The target is the bacterial peptidoglycan-associated protein.

Target sequence: MTTTSEKDRLAREQALIDESARQEKFRREEEGRLAGVSERTGADTRISQRAFMSEDVYFSYDSAALSSNAQDALRRKAEWMQNHPNVSVIIEGHCDERGTNAYNMALGDRRAESAKAFLVNLGIPRSRMTTISYGEESPAVPSHNESAWARNRRAHFVTE

Starting minibinder sequence: RELTPREREILERFARAREAIRAEYIAQGLEPPPPLGDPDDVDSWTPEQRIQFRHMIKRALEEDRRR

Co-folded model of the target and the binder:
Amino acid sequence: MTTTSEKDRLAREQALIDESARQEKFRREEEGRLAGVSERTGADTRISQRAFMSEDVYFSYDSAALSSNAQDALRRKAEWMQNHPNVSVIIEGHCDERGTNAYNMALGDRRAESAKAFLVNLGIPRSRMTTISYGEESPAVPSHNESAWARNRRAHFVTE
Amino acid sequence: RELTPREREILERFARAREAIRAEYIAQGLEPPPPLGDPDDVDSWTPEQRIQFRHMIKRALEEDRRR
Repeated sequence: MTTTSEKDRLAREQALIDESARQEKFRREEEGRLAGVSERTGADTRISQRAFMSEDVYFSYDSAALSSNAQDALRRKAEWMQNHPNVSVIIEGHCDERGTNAYNMALGDRRAESAKAFLVNLGIPRSRMTTISYGEESPAVPSHNESAWARNRRAHFVTE
Repeated sequence: RELTPREREILERFARAREAIRAEYIAQGLEPPPPLGDPDDVDSWTPEQRIQFRHMIKRALEEDRRR
């Protein structure tokens, strides 16, 4: 059973995840507005692809469950992939540093698989998505604090 | 084709983690994710296993360049 102090920590972590997702969404919307005029060229495709890869899907501590913000991000991933049917992706699962390496490799795998399963339910063929876990070994932010850890608990998308 | 020693080391590290995950799923009665490619039988690899391998190697080489 989770203690009161642990519940407070988990709540703070969820708030950081939600804030990070909102900031990333806002940044992506700004990039989209700046690039939106030139959708008909190869440069437009590369800009769109780079924006797609830059939006991560975030998770709470010790969890592979998809929050509503994570589900919204995955719906945007599905829409992009449906509009680019020849593109396949690699879904990288990542964790913050807390816990053993082995534990976090398994958790990262569950996070990547959870994201993949959601996209399958939205109609993306399994053959277009490959999962890999990096556990805690490739942090987005290498600092040792709650803000960094929230940024590291993620599923990251790389296009083939 | 034979893997280089570095390629084998990388694949085996990830494979050990995947085996632990698969055992956990099986113990819970859930369908486990597929295994990674067998380093001793590259000809048997599925397309997914080949993609996973290429990505792992590409990522590791990028990290080696930062050292």

All structures and binding effects here are predictions, not measurements, and may be mistaken.

The first mutant combines p.Glu24Lys and p.His55Phe, and predicted affinity falls sharply. In the starting design, Glu24 on binder helix 1 forms a salt bridge with target Arg110. His55 on helix 2 rests against target Ile90, Ile132, Tyr134 and Val158 and hydrogen bonds to Glu92. The mutant cannot be placed reliably. Lysine may repel the arginine, and phenylalanine cannot make the hydrogen bond.

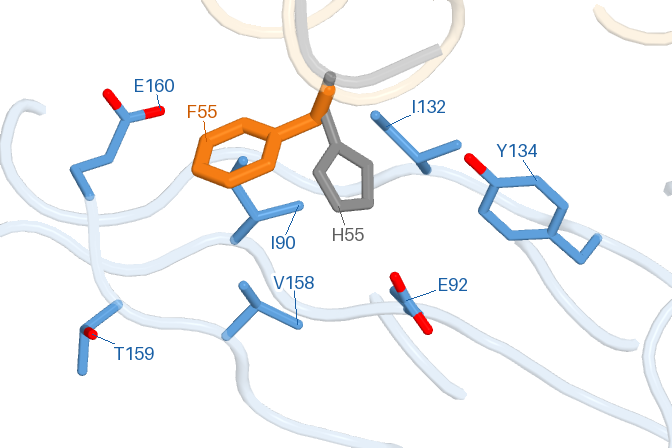
The p.His55Phe change is overlaid on the earlier pose near target Ile90, Glu92 and Tyr134, with the old side chain gray, the new one orange and target residues blue. Throughout, dashed lines are the polar contacts of just the one model drawn; the text counts only contacts that most of the models share.

Pairing p.Glu24Lys with p.His55Leu also ranks far lower than the starting design, again without a dependable pose. Leucine likewise offers target Glu92 no partner, but the shared lysine could account for both results.

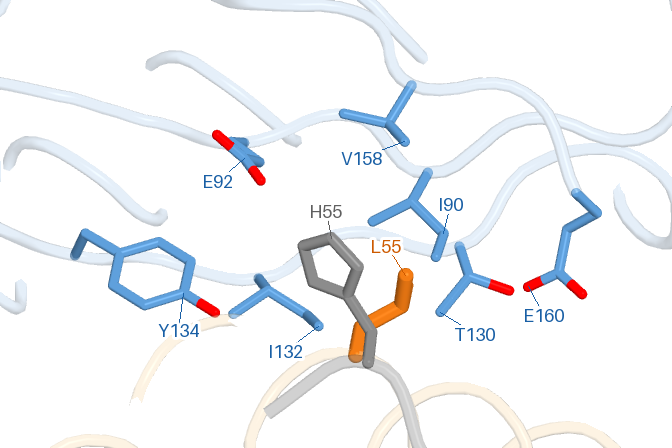
The p.His55Leu change is overlaid on the earlier pose near target Ile90, Glu92 and Ile132.

The combination of p.Phe14Ile and p.Ile51Glu is computed to be very unfavorable. Binder Phe14 covers target Met105, Ile132, Ser133 and Tyr134, while binder Ile51 meets Ile90, Thr130 and Glu160. No trustworthy pose emerges. Losing the broad ring and putting an acid beside target Glu160 are both plausible causes.

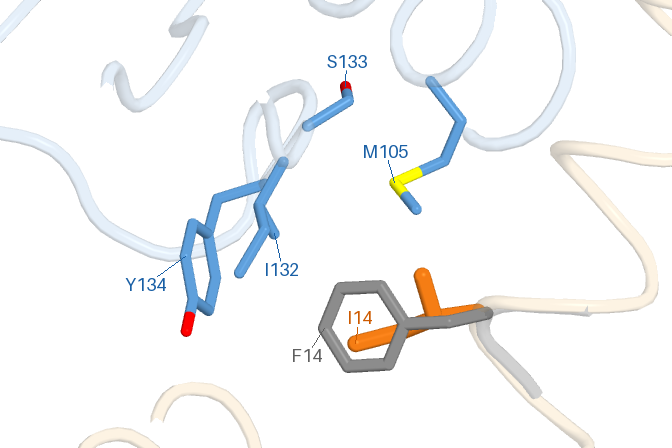
The p.Phe14Ile change is overlaid on the earlier pose beside target Met105, Ile132 and Tyr134.

With p.Tyr25Phe and p.Gln52Glu, the predicted effect is strongly negative, and the binding mode is uncertain. Binder Tyr25 has no consistent contact in the starting design. Binder Gln52 lies on target Thr130 and Ile132 and hydrogen bonds to the Thr131 backbone. Glutamate keeps the shape but adds charge and loses the donor group, which may suit this strand poorly.

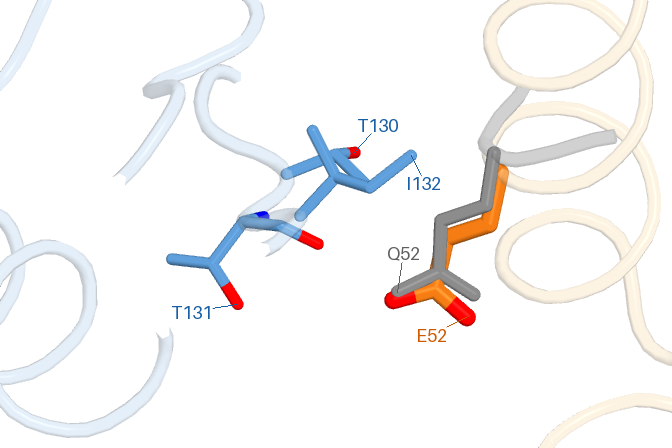
The p.Gln52Glu change is shown with target Thr130, Thr131 and Ile132.

A mutant carrying p.Ala17Asn and p.Ile51Thr is expected to be a much stronger binder and becomes the running best. Binder Asn17 touches target Met105 as alanine did, and binder Thr51 keeps only Thr130. Helix 1 gains contacts on a target helix: Ala20 with Ala102, Ile21 with Met105, and Glu24 with Ala106. Meanwhile, binder Phe14 leaves Met105 and Ile132, and Glu24 loses its salt bridge. The helix may be seated better, though neither change can be credited alone.

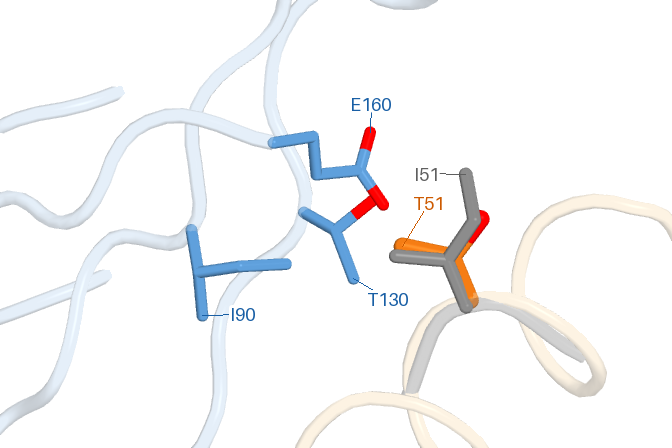
The p.Ile51Thr change is shown with target Ile90, Thr130 and Glu160.

Adding p.Ile21Asn and p.Gln52His to the running best makes predicted affinity fall steeply. Binder Ile21 had fitted against target Met105, Ala106 and Asp109, and no reliable pose remains. Asparagine probably suits the nonpolar part of this patch poorly, and histidine may miss the backbone bond made by binder Gln52.

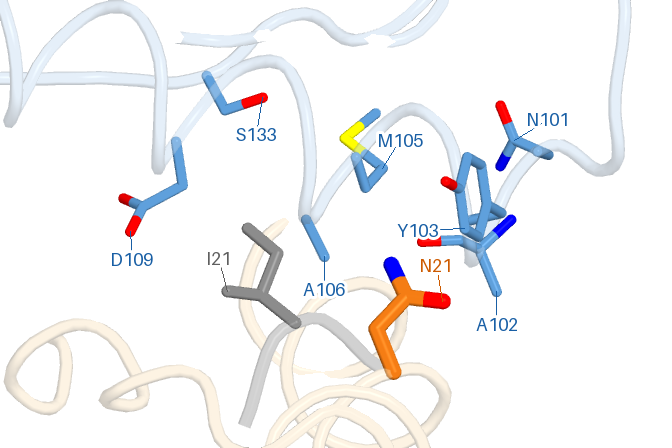
The p.Ile21Asn change is overlaid on the earlier pose near target Met105, Ala106 and Asp109.

The p.Ile21Val and p.Tyr25Gln mutant ranks far lower. Binder Val21 retains target Met105 and Ala106 but not Asp109. In the running best, binder Tyr25 lies against target Asp109 and Arg110 and hydrogen bonds to Asp109, whereas glutamine only grazes Ala106 and Arg110. Binder Arg54 also loses its salt bridge with target Glu160. The smaller side chains seem to loosen the hold on the target helix.

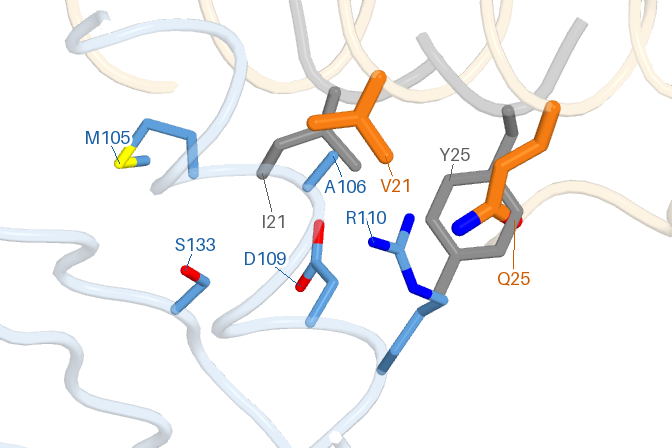
The p.Ile21Val and p.Tyr25Gln changes are shown with target Met105, Ala106, Asp109 and Arg110.

For p.Arg13Lys with p.Met56Val, the predicted effect is positive, and both join the running best. Binder Lys13 preserves the salt bridge with target Glu137, and binder Val56 still touches Ile132. Binder Glu48 gains a salt bridge with target Lys116 but approaches the like-charged Glu113, and binder Arg18 loses its bridge with Asp109. These mixed shifts do not clearly explain the gain.

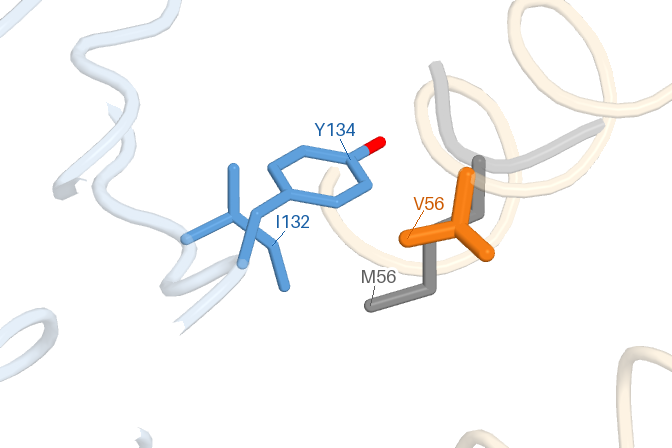
The p.Met56Val change is shown with target Ile132 and Tyr134.

Predicted affinity holds about level with p.Gln28Met and p.Val56Leu, so neither is kept. Binder Met28 settles against target Arg110, which glutamine only brushed, and binder Leu56 reaches Tyr134 as well as Ile132. Binder Glu24 and Tyr25 lose some contacts on the target helix, perhaps offsetting these additions.

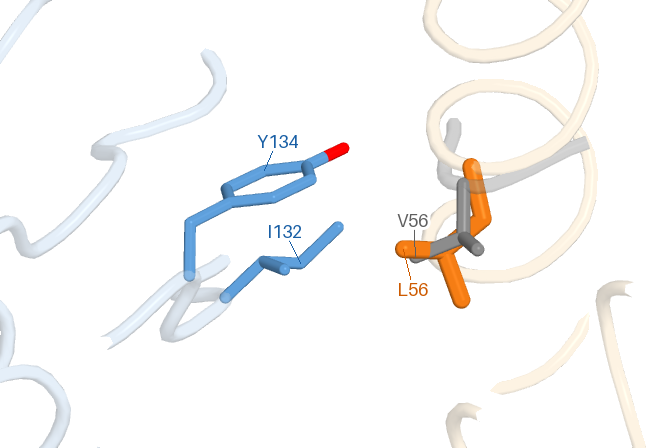
The p.Val56Leu change is shown with target Ile132 and Tyr134.

A mutant with p.Glu24Gln and p.Leu30Gln ranks about the same and is not carried forward. Binder Gln24 covers target Ala102, Tyr103 and Ala106 just as glutamate does, suggesting that negative charge is dispensable here. Binder Gln30, in the loop, and Gln28 gain hydrogen bonds to target Arg110, which may be worth little in competition with water.

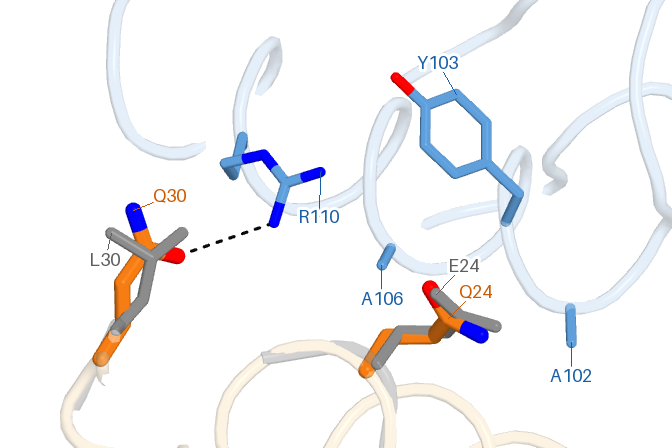
The p.Glu24Gln and p.Leu30Gln changes are shown with target Ala102, Tyr103, Ala106 and Arg110.

Together, p.Glu24Ile, p.Tyr25Asn and p.Gln52Trp are computed to be highly unfavorable. Binder Ile24 loses target Tyr103, and Asn25 gives up tyrosine's packing and its hydrogen bond to target Asp109. Binder Trp52 still covers target Thr130 and Ile132 but lacks the backbone bond. Any of these losses could contribute.

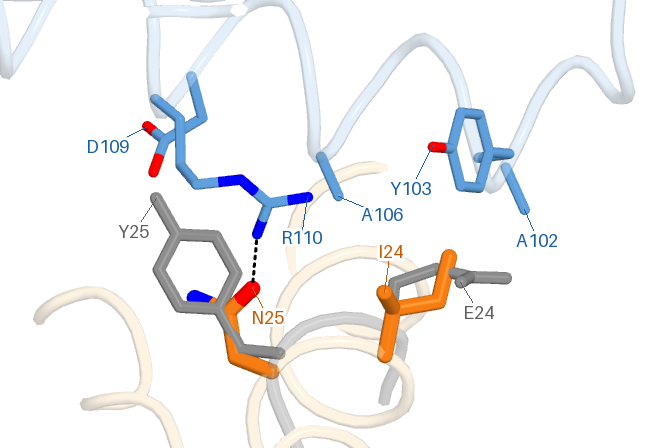
The p.Glu24Ile and p.Tyr25Asn changes are shown with target Ala102, Tyr103, Asp109 and Arg110.

With p.Pro34Glu, p.Phe53Leu and p.His55Tyr, predicted affinity rises, and all three enter the running best. Binder positions 34 and 53 have no lasting target contact before or after. Binder Tyr55 keeps histidine's contacts with target Ile90, Tyr134 and Val158 and the hydrogen bond to Glu92, while adding packing against Glu92 and Ile132. A larger ring with a donor tip plausibly suits this nonpolar patch and its neighboring acid, although the other changes could act through the binder's fold.

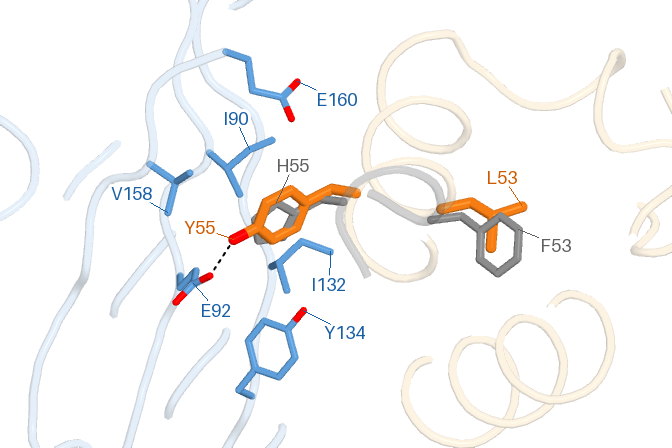
The p.His55Tyr and p.Phe53Leu changes are shown with target Ile90, Glu92, Ile132 and Tyr134.

The mutant with p.Tyr25Ile and p.Glu48Gln is expected to be a much weaker binder. The pose shifts, and binder Ile25 meets target Ala102, Met105 and Ala106, leaving Asp109 and Arg110. Binder Gln48 trades the salt bridge with target Lys116 for a hydrogen bond to Thr130. Binder Lys13 loses target Glu137 to binder Arg18. The new contacts apparently fail to replace the old ones.

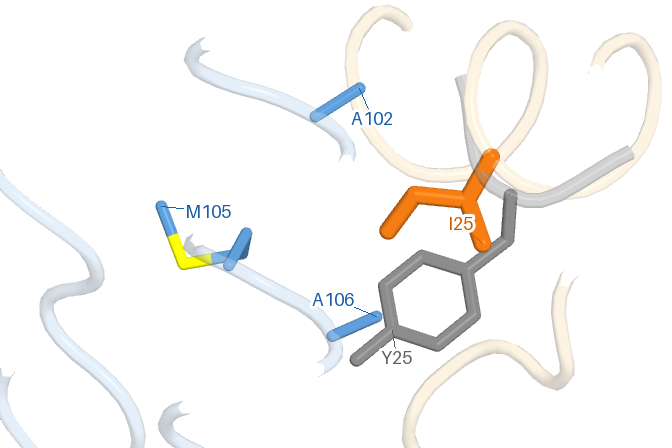
The p.Tyr25Ile change is shown near target Ala102, Met105 and Ala106, with the old binder overlaid on the new pose.

Shortening two side chains through p.Gln28Asn and p.Gln52Asn has a strongly negative predicted effect. Binder position 28 loses only glancing contacts with target Tyr103 and Arg110, and Asn52 keeps glutamine's contacts, including the backbone bond. Binder Glu24 and Tyr25, however, lose packing on the target helix. The shorter amide at 52 may pull the binder out of position, but the contacts do not explain so large a drop.

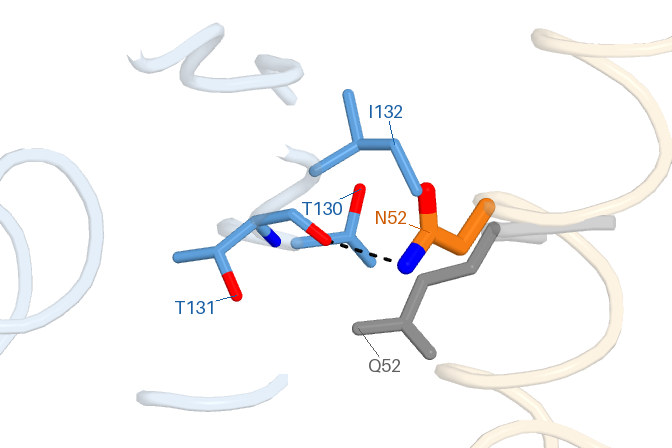
The p.Gln52Asn change is shown near target Thr130, Thr131 and Ile132, with the old binder overlaid on the new pose.

The combination of p.Lys13Arg, p.Ala20Ile and p.Tyr25His leaves predicted affinity essentially unchanged, and the running best stands. Binder Arg13 keeps the bridge to target Glu137, and Ile20 makes fuller contact with target Ala102. Binder His25 lies on target Ala106 and Asp109 but loses the hydrogen bond and the Arg110 contact. A ring may suffice here, or Ile20 may compensate.

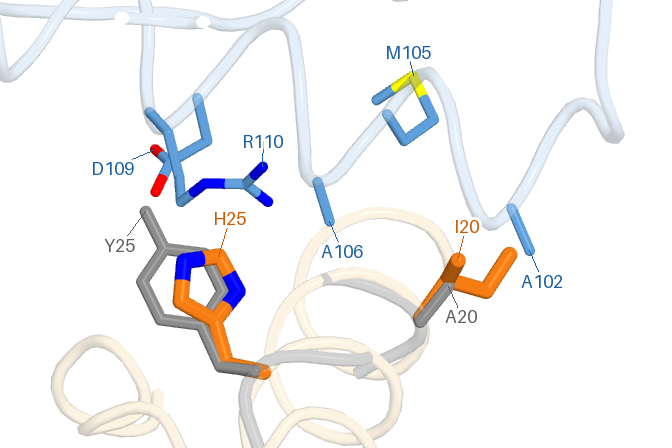
The p.Tyr25His and p.Ala20Ile changes are shown with target Ala102, Ala106, Asp109 and Arg110.

A mutant combining p.Phe14Trp, p.Ala20Val and p.Pro33Asp ranks lower. Binder Trp14 only skims target Ile132, where phenylalanine sat firmly, while Val20 gains packing on target Ala102. Binder loop position 33 makes no steady contact either way. The bulkier ring may fit poorly, or losing proline may loosen the loop.

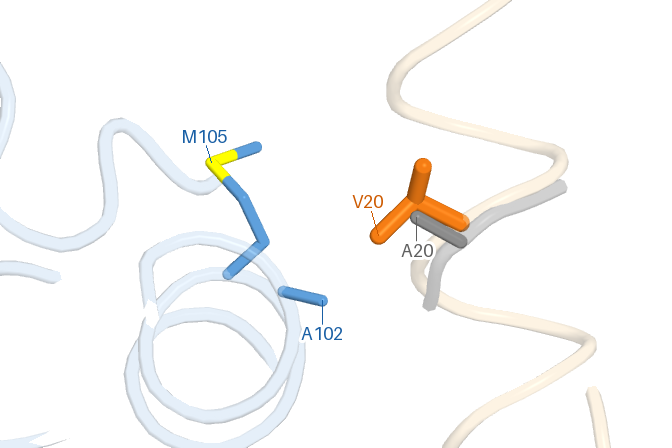
The p.Ala20Val change is shown with target Ala102 and Met105.

For p.Leu30Ala with p.Arg59Met, the predicted effect is roughly neutral, and neither is adopted. Binder position 30 grazes target Arg110 either way. Binder Arg59 forms a salt bridge with target Glu92, lies on Tyr134 and hydrogen bonds to Ser138, whereas methionine merely brushes Tyr134. That network appears to contribute less than its appearance suggests.

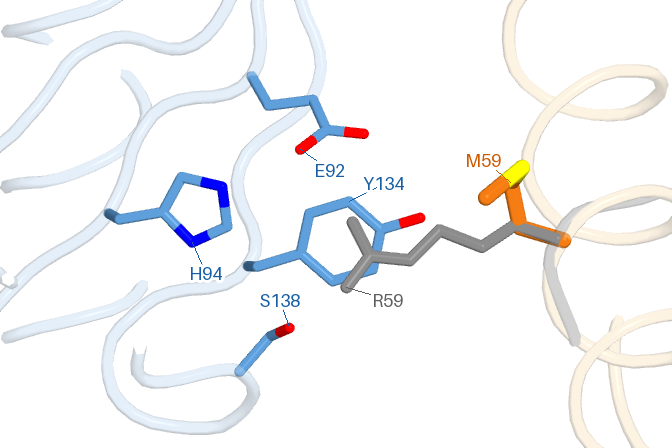
The p.Arg59Met change is shown with target Glu92, Tyr134 and Ser138.

The best design overall carries p.Arg13Lys, p.Ala17Asn, p.Pro34Glu, p.Ile51Thr, p.Phe53Leu, p.His55Tyr and p.Met56Val. It has a confidently modelled interface and is expected to bind much more strongly than the starting design.

Final sequence: RELTPREREILEKFARNREAIRAEYIAQGLEPPEPLGDPDDVDSWTPEQRTQLRYVIKRALEEDRRR

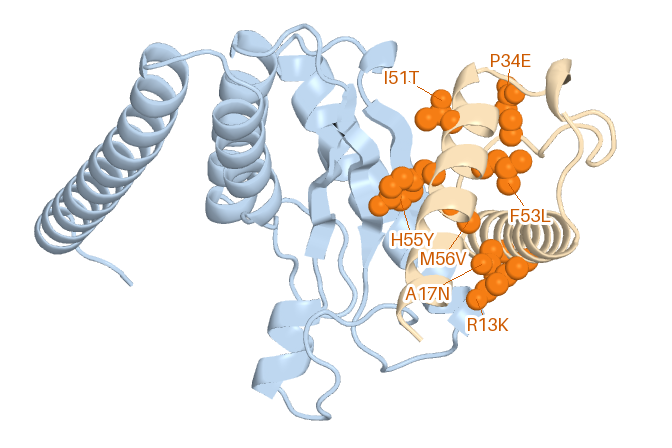
The final complex is shown with the target pale blue, the binder pale orange and side chains that differ from the start as orange spheres.

The predictions favor a binder that holds both the target's helix and its strands, though every mutant combines changes, so single-position preferences are inferences. Against the target helix, they favor hydrophobic Ile21 on Met105 and Ala106, glutamate or glutamine at binder position 24, and a polar ring at 25, such as tyrosine bonded to Asp109. Against the strands, they favor binder Phe14 and a medium-sized aliphatic residue at 56 on Ile132, Gln52 bonded to the Thr131 backbone, and Tyr55 covering the Ile90 patch while bonding to Glu92. Binder Asn17 and Thr51 are favored as a pair. A basic residue at binder position 13 matches target Glu137, and binder Glu48 matches Lys116.

The predictions argue against lysine at binder position 24, an acid at 51, smaller residues at 21, nonaromatic residues at 25, and replacing Phe14 or Gln52. Extra contacts with target Arg110 bring no evident predicted gain, and binder Arg59 appears replaceable.